Reshaping a minibinder against a bacterial 5'-deoxynucleotidase

The target is a bacterial 5'-deoxynucleotidase.

Target sequence: MKETIDAYLAFMKETELLKSVLRTAWTRTGEQESTAEHSWHLALFAGIMLEQYPKLDAGRTLLMCLLHDMGEIYEGDISAALLPDSSQKYQEEYRAVHKVFSLLPEKQREHFISVWQEYEDGKTPEAKLVKALDKAETIIQHNIGKNPPDFDYDFNLQYGKPYFMEDALLEEMRSALDEETEGHLL

Starting binder sequence: SEERRILDRLIDELLDELDAMPPDVPESETYAAADRAVERVKANGLSPAAVLELADAFYAWLDRWRAQ

A model of the two together, with the target as the first chain:
């Protein structure tokens, strides 16, 4: 149907903006990572990890990875100094996803919002996995990237650690990553 | 333009509906009204840009409402 295709094309054109939202992470060649690149890499990570979690909803998990940072599409990752409490940050991110997902047909809009909200709530096994892998992907990128001279590897030793502690495989993964992070301190 | 006039009317209808709500209405109900208005924009054949503009009008209203 032409109306559906027009909505899909508009959505793809609007979400392209995520490719220009830059993170405090750098590629091996020194380019600053975009949120779109991070989200792709997270989805790939979840894709391989799902072999170890056959009872999870794989399709929902992969979509969650792609959508998890969509709240940053318009304002970027707003500094805690500008929005000091988490309620204000959530409200700003919710309005961003509500706006961009409104381009989709109503049923798909509701679905995408529900997947994004599930990630934000962090209570389902799918969301818990994605939250842990999100922190792991960030640490991986920091350990391989061409970072600024003053990059603080010590911060990453504590960054997001609780997300890995309810699962033996994730705990083992985090231990391996922390060894790599410690290697940067020597 | 005719599209501009339709969009302005749909925005005004949304804002009137929101202004008529009790001040203690759950915020989810204000989003539900915005969602219905977005569907009216689509039903009138307006562009995706009109959807985004109506959404922005709602967020401007929501900011004022939260400040009360």
């Amino acid at each position: 149907m032409k109306e559906t295709i027009d909505a899909y094309l508009a959505f793809m054109k609007e979400t392209e903006l995520l490719k220009s939202v830059l993170r405090t992470a750098w590629t091996r060649t020194g380019e600053q990572e975009s949120t779109a690149e991070h989200s792709w890499h997270l989805a790939l990570f979840a894709g391989i990890m799902l072999e170890q979690y056959p009872k999870l909803d794989a399709g929902r998990t992969l979509l969650m990875c792609l959508l998890h940072d969509m709240g940053e599409i318009y304002e970027g990752d707003i500094s805690a100094a500008l929005l000091p409490d988490s309620s204000q940050k959530y409200q700003e991110e919710y309005r961003a996803v509500h706006k961009v997902f409104s381009l989709l047909p109503e049923k798909q809009r509701e679905h995408f919002i529900s997947v994004w909200q599930e990630y934000e709530d962090g209570k389902t096994p799918e969301a818990k996995l994605v939250k842990a892998l999100d922190k792991a992907e960030t640490i991986i990128q920091h350990n391989i990237g061409k970072n600024p001279p003053d990059f603080d590897y010590d911060f990453n030793l504590q960054y997001g650690k609780p997300y890995f502690m309810e699962d033996a495989l994730l705990e083992e993964m985090r231990s391996a990553l922390d060894e790599e992070t410690e290697g940067h301190l020597l | 333009s005719e599209e501009r006039r339709i969009l302005d009317r749909l925005i005004d209808e949304l804002l009137d509906e929101l202004d008529a709500m009790p001040p203690d209405v759950p915020e989810s109900e204000t989003y539900a009204a915005a969602d219905r208005a977005v569907e009216r924009v689509k039903a009138n054949g307006l562009s995706p840009a009109a959807v985004l503009e109506l959404a922005d009008a709602f967020y401007a209203w929501l900011d004022r409402w939260r400040a009360q």

All structures and binding effects here are computed predictions, with no experimental measurement behind them.

The first step makes the replacement Tyr59→Glu in the binder's third helix. The tyrosine lies against the target's Arg95, His98 and Lys99, hydrogen bonding to the histidine and to the backbone of the other two. The variant scores far above the starting design and becomes the parent, the best design so far, on which later replacements are made and judged. Glu59 touches only Arg95, so the contacts alone do not explain the gain. A likely reason is that an acidic side chain suits this positively charged stretch of the target.

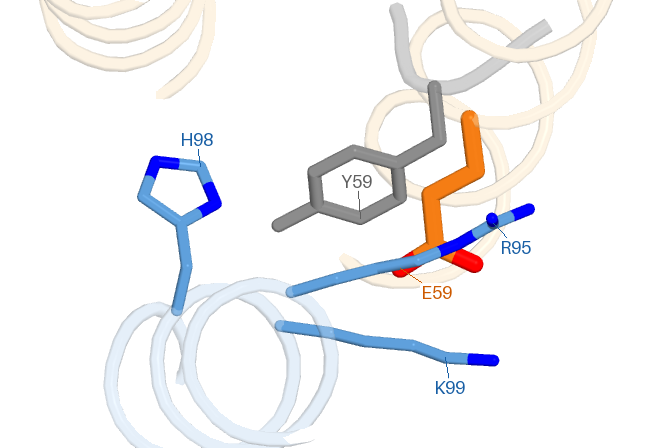
Tyr59→Glu, with the old side chain in gray, the new one in orange and the target's Arg95, His98 and Lys99 in blue. Only one of the repeated predictions is pictured each time, with dashes for its possible hydrogen bonds; some don't hold up in repeat predictions, and the text doesn't count them.

The second step combines Val51→Pro, Asp56→Ser and Asp63→Ser in the same helix. Val51 rests on the target's Ser102 and Leu103, while Asp56 and Asp63 form salt bridges with its Lys99 and Arg95, respectively. This design comes out far behind the parent in the prediction, with no reliable placement on the target. Proline may disrupt the helix, and serine cannot supply the lost charges, but these effects cannot be separated here.

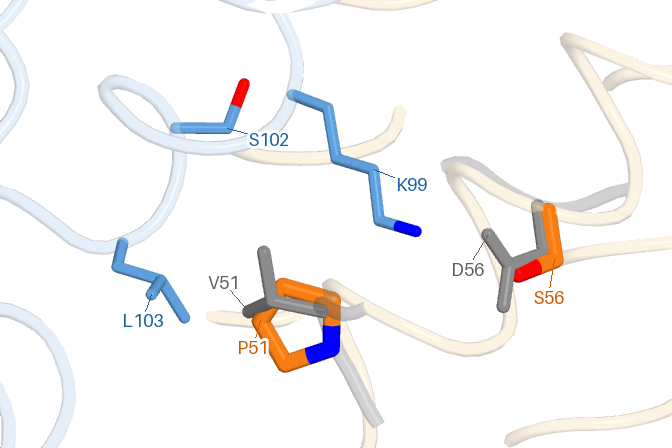
Val51→Pro and Asp56→Ser, overlaid on the parent's pose beside the target's Lys99, Ser102 and Leu103.

Next, Asp56→Phe alone exchanges the salt bridge partner of the target's Lys99 for an aromatic ring. The variant is predicted to bind much more weakly. Phe56 finds no lasting contact, and Lys99 pairs with the binder's Glu59 instead. That substitute pairing apparently cannot make up for losing the aspartate.

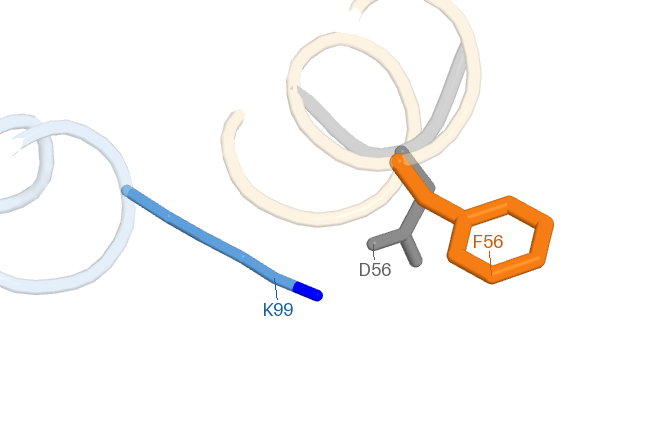
Asp56→Phe beside the target's Lys99.

Step four, Glu39→Asp, shortens a residue in the binder's second helix that leans on the target's Glu106 despite their shared negative charge. It scores below the parent. Asp39 gains a salt bridge with the target's Arg109 but stays near Glu106 without packing against it. Perhaps the lost packing is worth more than the new charge pair.

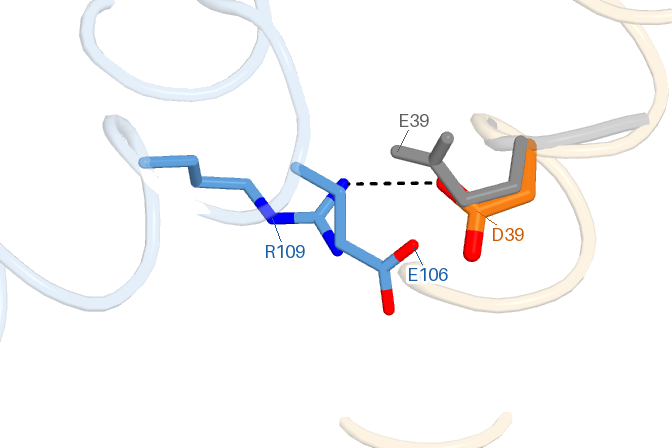
Glu39→Asp with the target's Glu106 and Arg109.

Glu27→Asp, Pro48→Val and Leu52→Met come together in step five. On the target, Glu27 grazes Gln91, Pro48 sits against Ala10, and Leu52 lies on Lys99 and Leu103. The result is far inferior by the score, and its bound position is uncertain. Reshaping two nonpolar contacts may spoil a close fit, though no single replacement can be blamed.

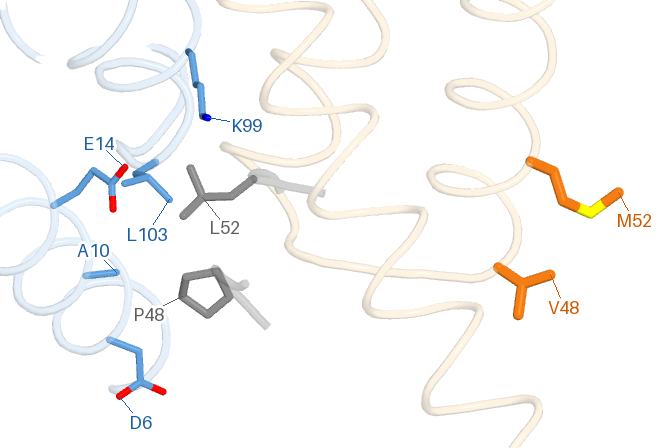
Pro48→Val and Leu52→Met, laid onto the parent's pose near the target's Ala10, Lys99 and Leu103.

Step six brings Tyr31→Phe, Leu52→Tyr and Arg66→Gln. In the parent, Tyr31 covers the target's Tyr94, Arg95 and His98, and Leu52 meets its Lys99 and Leu103. Arg66 touches the target's Gln91 and forms a salt bridge with Glu92, close to the like-charged Arg95. Predicted binding is much weaker, and no dependable complex emerges. A tyrosine might be too bulky for the leucine's place, but the lost hydroxyl or salt bridge could also matter.

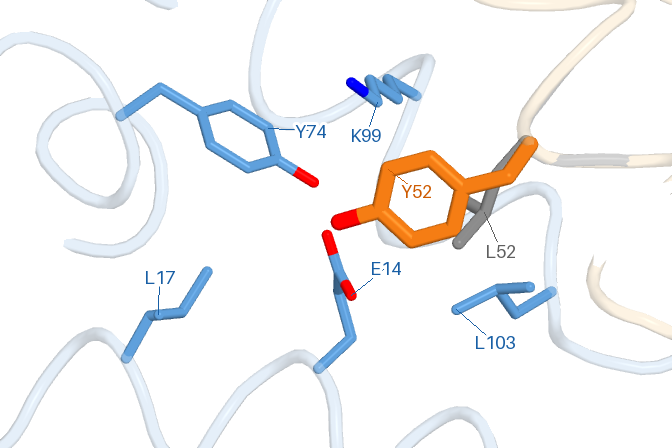
Leu52→Tyr, superimposed on the parent's pose among the target's Glu14, Leu17, Tyr74, Lys99 and Leu103.

The seventh step alters the second helix with Glu27→Ala, Asp35→Lys and Val38→Phe. Glu27 only brushes the target's Gln91, Asp35 hydrogen bonds to its His98 and forms a salt bridge with its Arg109, and Val38 rests on its Ser102. The variant scores far below the parent and cannot be placed with confidence. Repulsion between the new lysine and Arg109 is plausible, as is crowding by the phenylalanine.

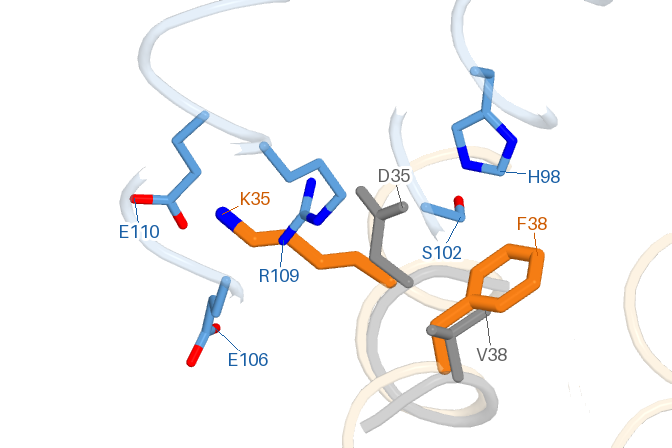
Asp35→Lys and Val38→Phe, overlaid on the parent's pose by the target's His98, Ser102 and Arg109.

Pro22→Asp, in step eight, changes a binder loop residue that has no regular contact with the target. The score is essentially level, and the parent stays. The aspartate makes no steady contact either, which probably explains the indifference.

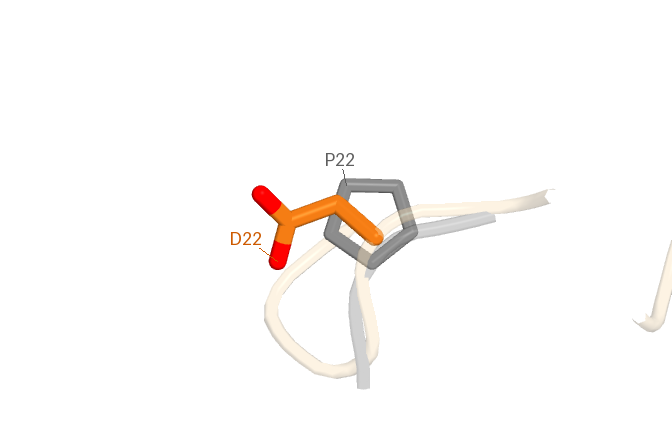
Pro22→Asp, with no target residue near enough to show.

Step nine, Asp35→Glu, lengthens the acid that engages the target's His98 and Arg109. This one comes out behind in the prediction. Glu35 still touches both residues and keeps the salt bridge, but the hydrogen bond to His98 is gone. The shorter aspartate seems to hold its carboxylate where it can serve both partners.

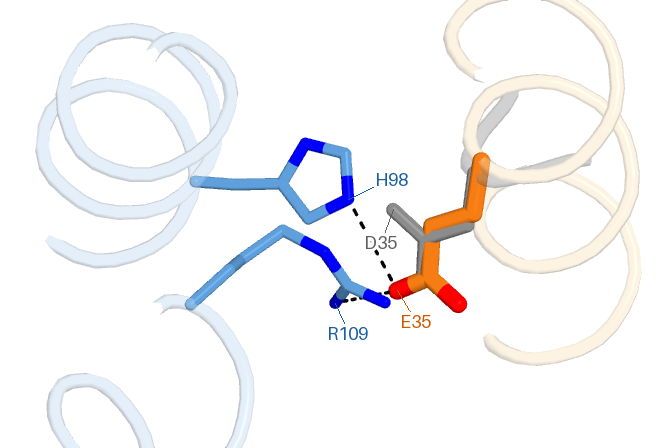
Asp35→Glu with the target's His98 and Arg109.

In step ten, Glu59→Arg reverses the charge of the residue lying against the target's Arg95. The design is predicted to bind far more weakly, and it has no trustworthy binding pose. An arginine here would probably be repelled by the target's Arg95 and Lys99, consistent with the preference for an acid suggested by the first step.

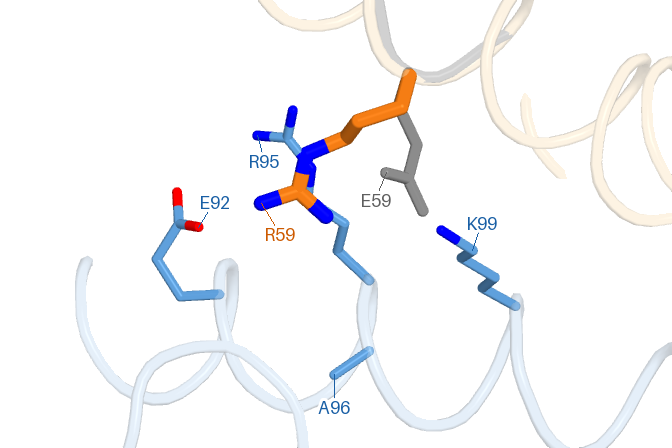
Glu59→Arg, laid onto the parent's pose near the target's Glu92, Arg95 and Lys99.

Leu52→Ala follows, trimming the side chain that lies on the target's Lys99 and Leu103. By the score it is greatly inferior, and the prediction settles on no clear complex. Since this replacement comes alone, it points to Leu52 as an anchor. Alanine is likely too short to cover the nonpolar surface offered by Leu103 and the stem of Lys99.

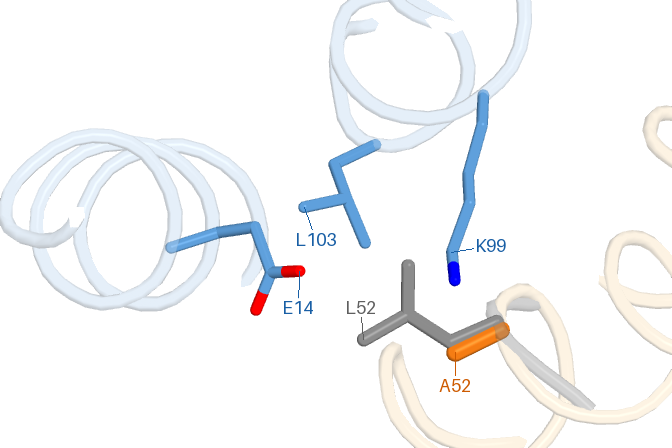
Leu52→Ala, superimposed on the parent's pose with the target's Glu14, Lys99 and Leu103.

Step twelve joins Glu27→Arg, Glu39→Arg and Asp63→Ser. Glu27 skims the target's Gln91, Glu39 leans on its Glu106, and Asp63 pairs with its Arg95. Together they score far below the parent. Arg27 now hydrogen bonds to Gln91 and Arg39 forms a salt bridge with Glu106. However, Arg39 also sits near the target's positive Arg109, the binder's Asp35 stops packing against that arginine, and Ser63 has no stable contact. These costs may outweigh the new bonds, though their individual shares are unknown.

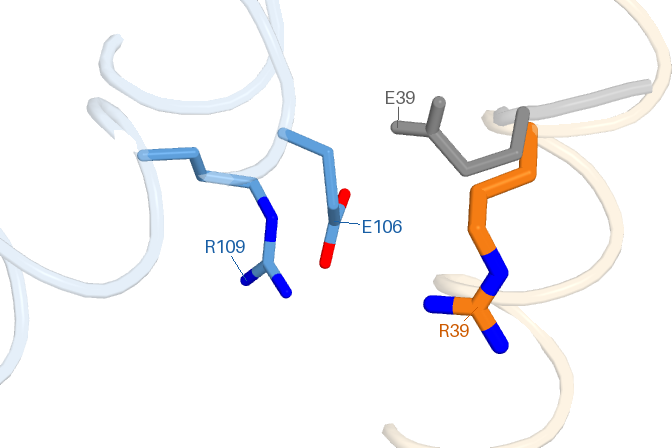
Glu39→Arg with the target's Glu106 and Arg109.

With Val38→Trp, step thirteen puts a large ring where a compact side chain meets the target's Ser102. The prediction leaves it far behind. Trp38 reaches the target's His98 as well as Ser102, while the binder's Lys42 ends up near the like-charged Arg109 of the target. The extra bulk may shift its neighbors into a poorer arrangement.

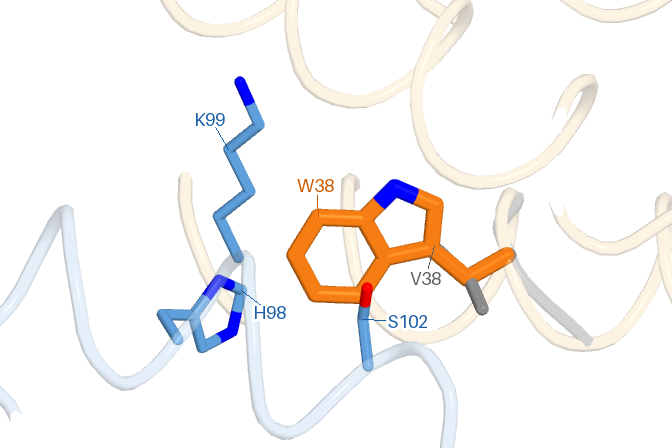
Val38→Trp beside the target's His98, Lys99 and Ser102.

Step fourteen makes Tyr31→Val, Pro48→Trp and Glu59→His. Tyr31 contacts the target's Tyr94, Arg95 and His98, Pro48 its Ala10, and Glu59 its Arg95. Binding is predicted to be much weaker, with no well-defined arrangement of the two proteins. Losing an aromatic surface, adding bulk near Ala10 and removing a negative charge could each contribute.

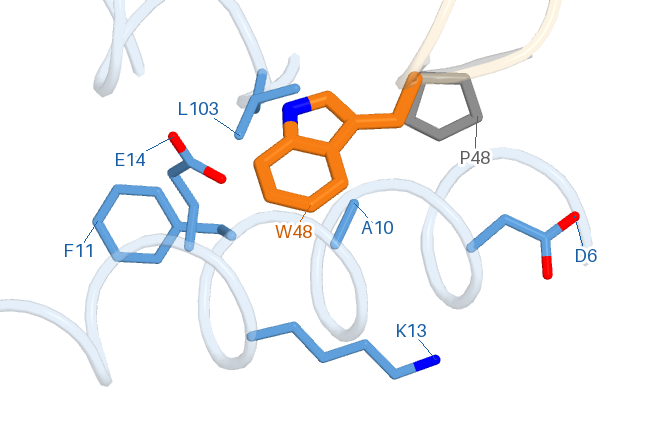
Pro48→Trp, overlaid on the parent's pose near the target's Asp6, Ala10, Glu14 and Leu103.

Step fifteen, Ala55→Val, enlarges a small residue in the third helix that touches the target's Lys99. It scores above the parent and takes its place. Val55 keeps the contact with Lys99, the binder's Phe58 now reaches the target's His98, and the binder's Val51 loses touch with Leu103 opposite. The added methyl groups may fill space beside the lysine and subtly reseat the helix.

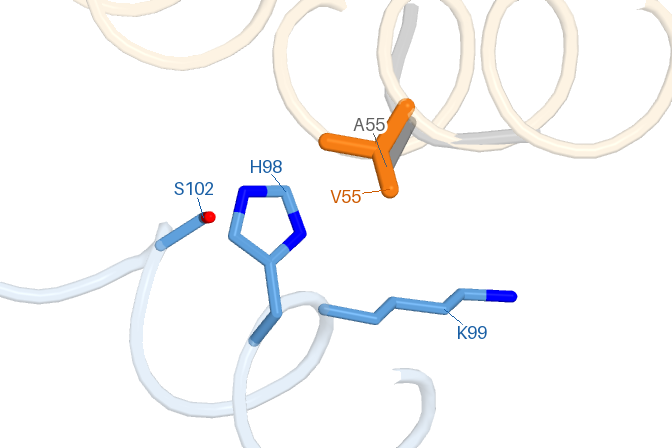
Ala55→Val with the target's His98, Lys99 and Ser102.

Step sixteen adds Arg4→Gln, Leu18→Val and Glu59→Asp to this new parent. Arg4 and Leu18, in the binder's first helix, have no steady contact with the target, while Glu59 rests on the target's Arg95. The variant is predicted to bind more tightly, and all three replacements are kept. Asp59 still lies against Arg95 and adds a backbone hydrogen bond with it. The binder's Val51 regains the target's Leu103, and Phe58 lets go of the target's His98. The shorter acid may fit better, but the other two replacements could contribute through the binder's fold.

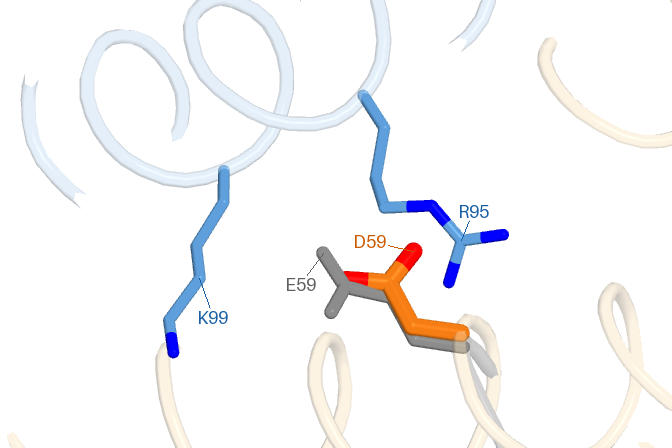
Glu59→Asp with the target's Arg95 and Lys99.

That design is the best overall. It differs from the start by Arg4→Gln, Leu18→Val, Ala55→Val and Tyr59→Asp, scores far above it, and has a confidently predicted interface.

Final binder sequence: SEEQRILDRLIDELLDEVDAMPPDVPESETYAAADRAVERVKANGLSPAAVLELVDAFDAWLDRWRAQ

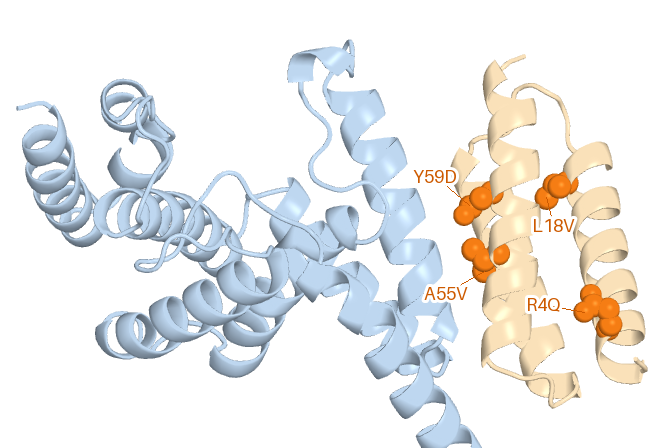
The final complex, with the target in pale blue, the binder in pale orange and side chains that differ from the start as orange spheres.

Against this target, the predictions favor acidic side chains facing its basic residues. In the binder's third helix, that means Asp56 opposite the target's Lys99 and an acid at position 59 beside its Arg95. Asp63 also pairs with Arg95, although it is never changed alone. In the second helix, length matters as well as charge: aspartate is preferred at 35, where it links the target's His98 and Arg109, and glutamate outscores aspartate at 39.

The predictions also favor nonpolar side chains of moderate size: leucine at binder position 52 over the target's Lys99 and Leu103, valine at 55 against Lys99, and valine at 38 against Ser102. The binder's Tyr31, Lys42, Pro48, Val51 and Arg66 complete the modelled interface, with their separate contributions untested. The changes to avoid are a positive charge at 59, a large ring at 38 or 56, and trimming Leu52 to alanine. A new salt bridge or a broader contact is no guarantee of a better prediction when it disturbs the fit already there.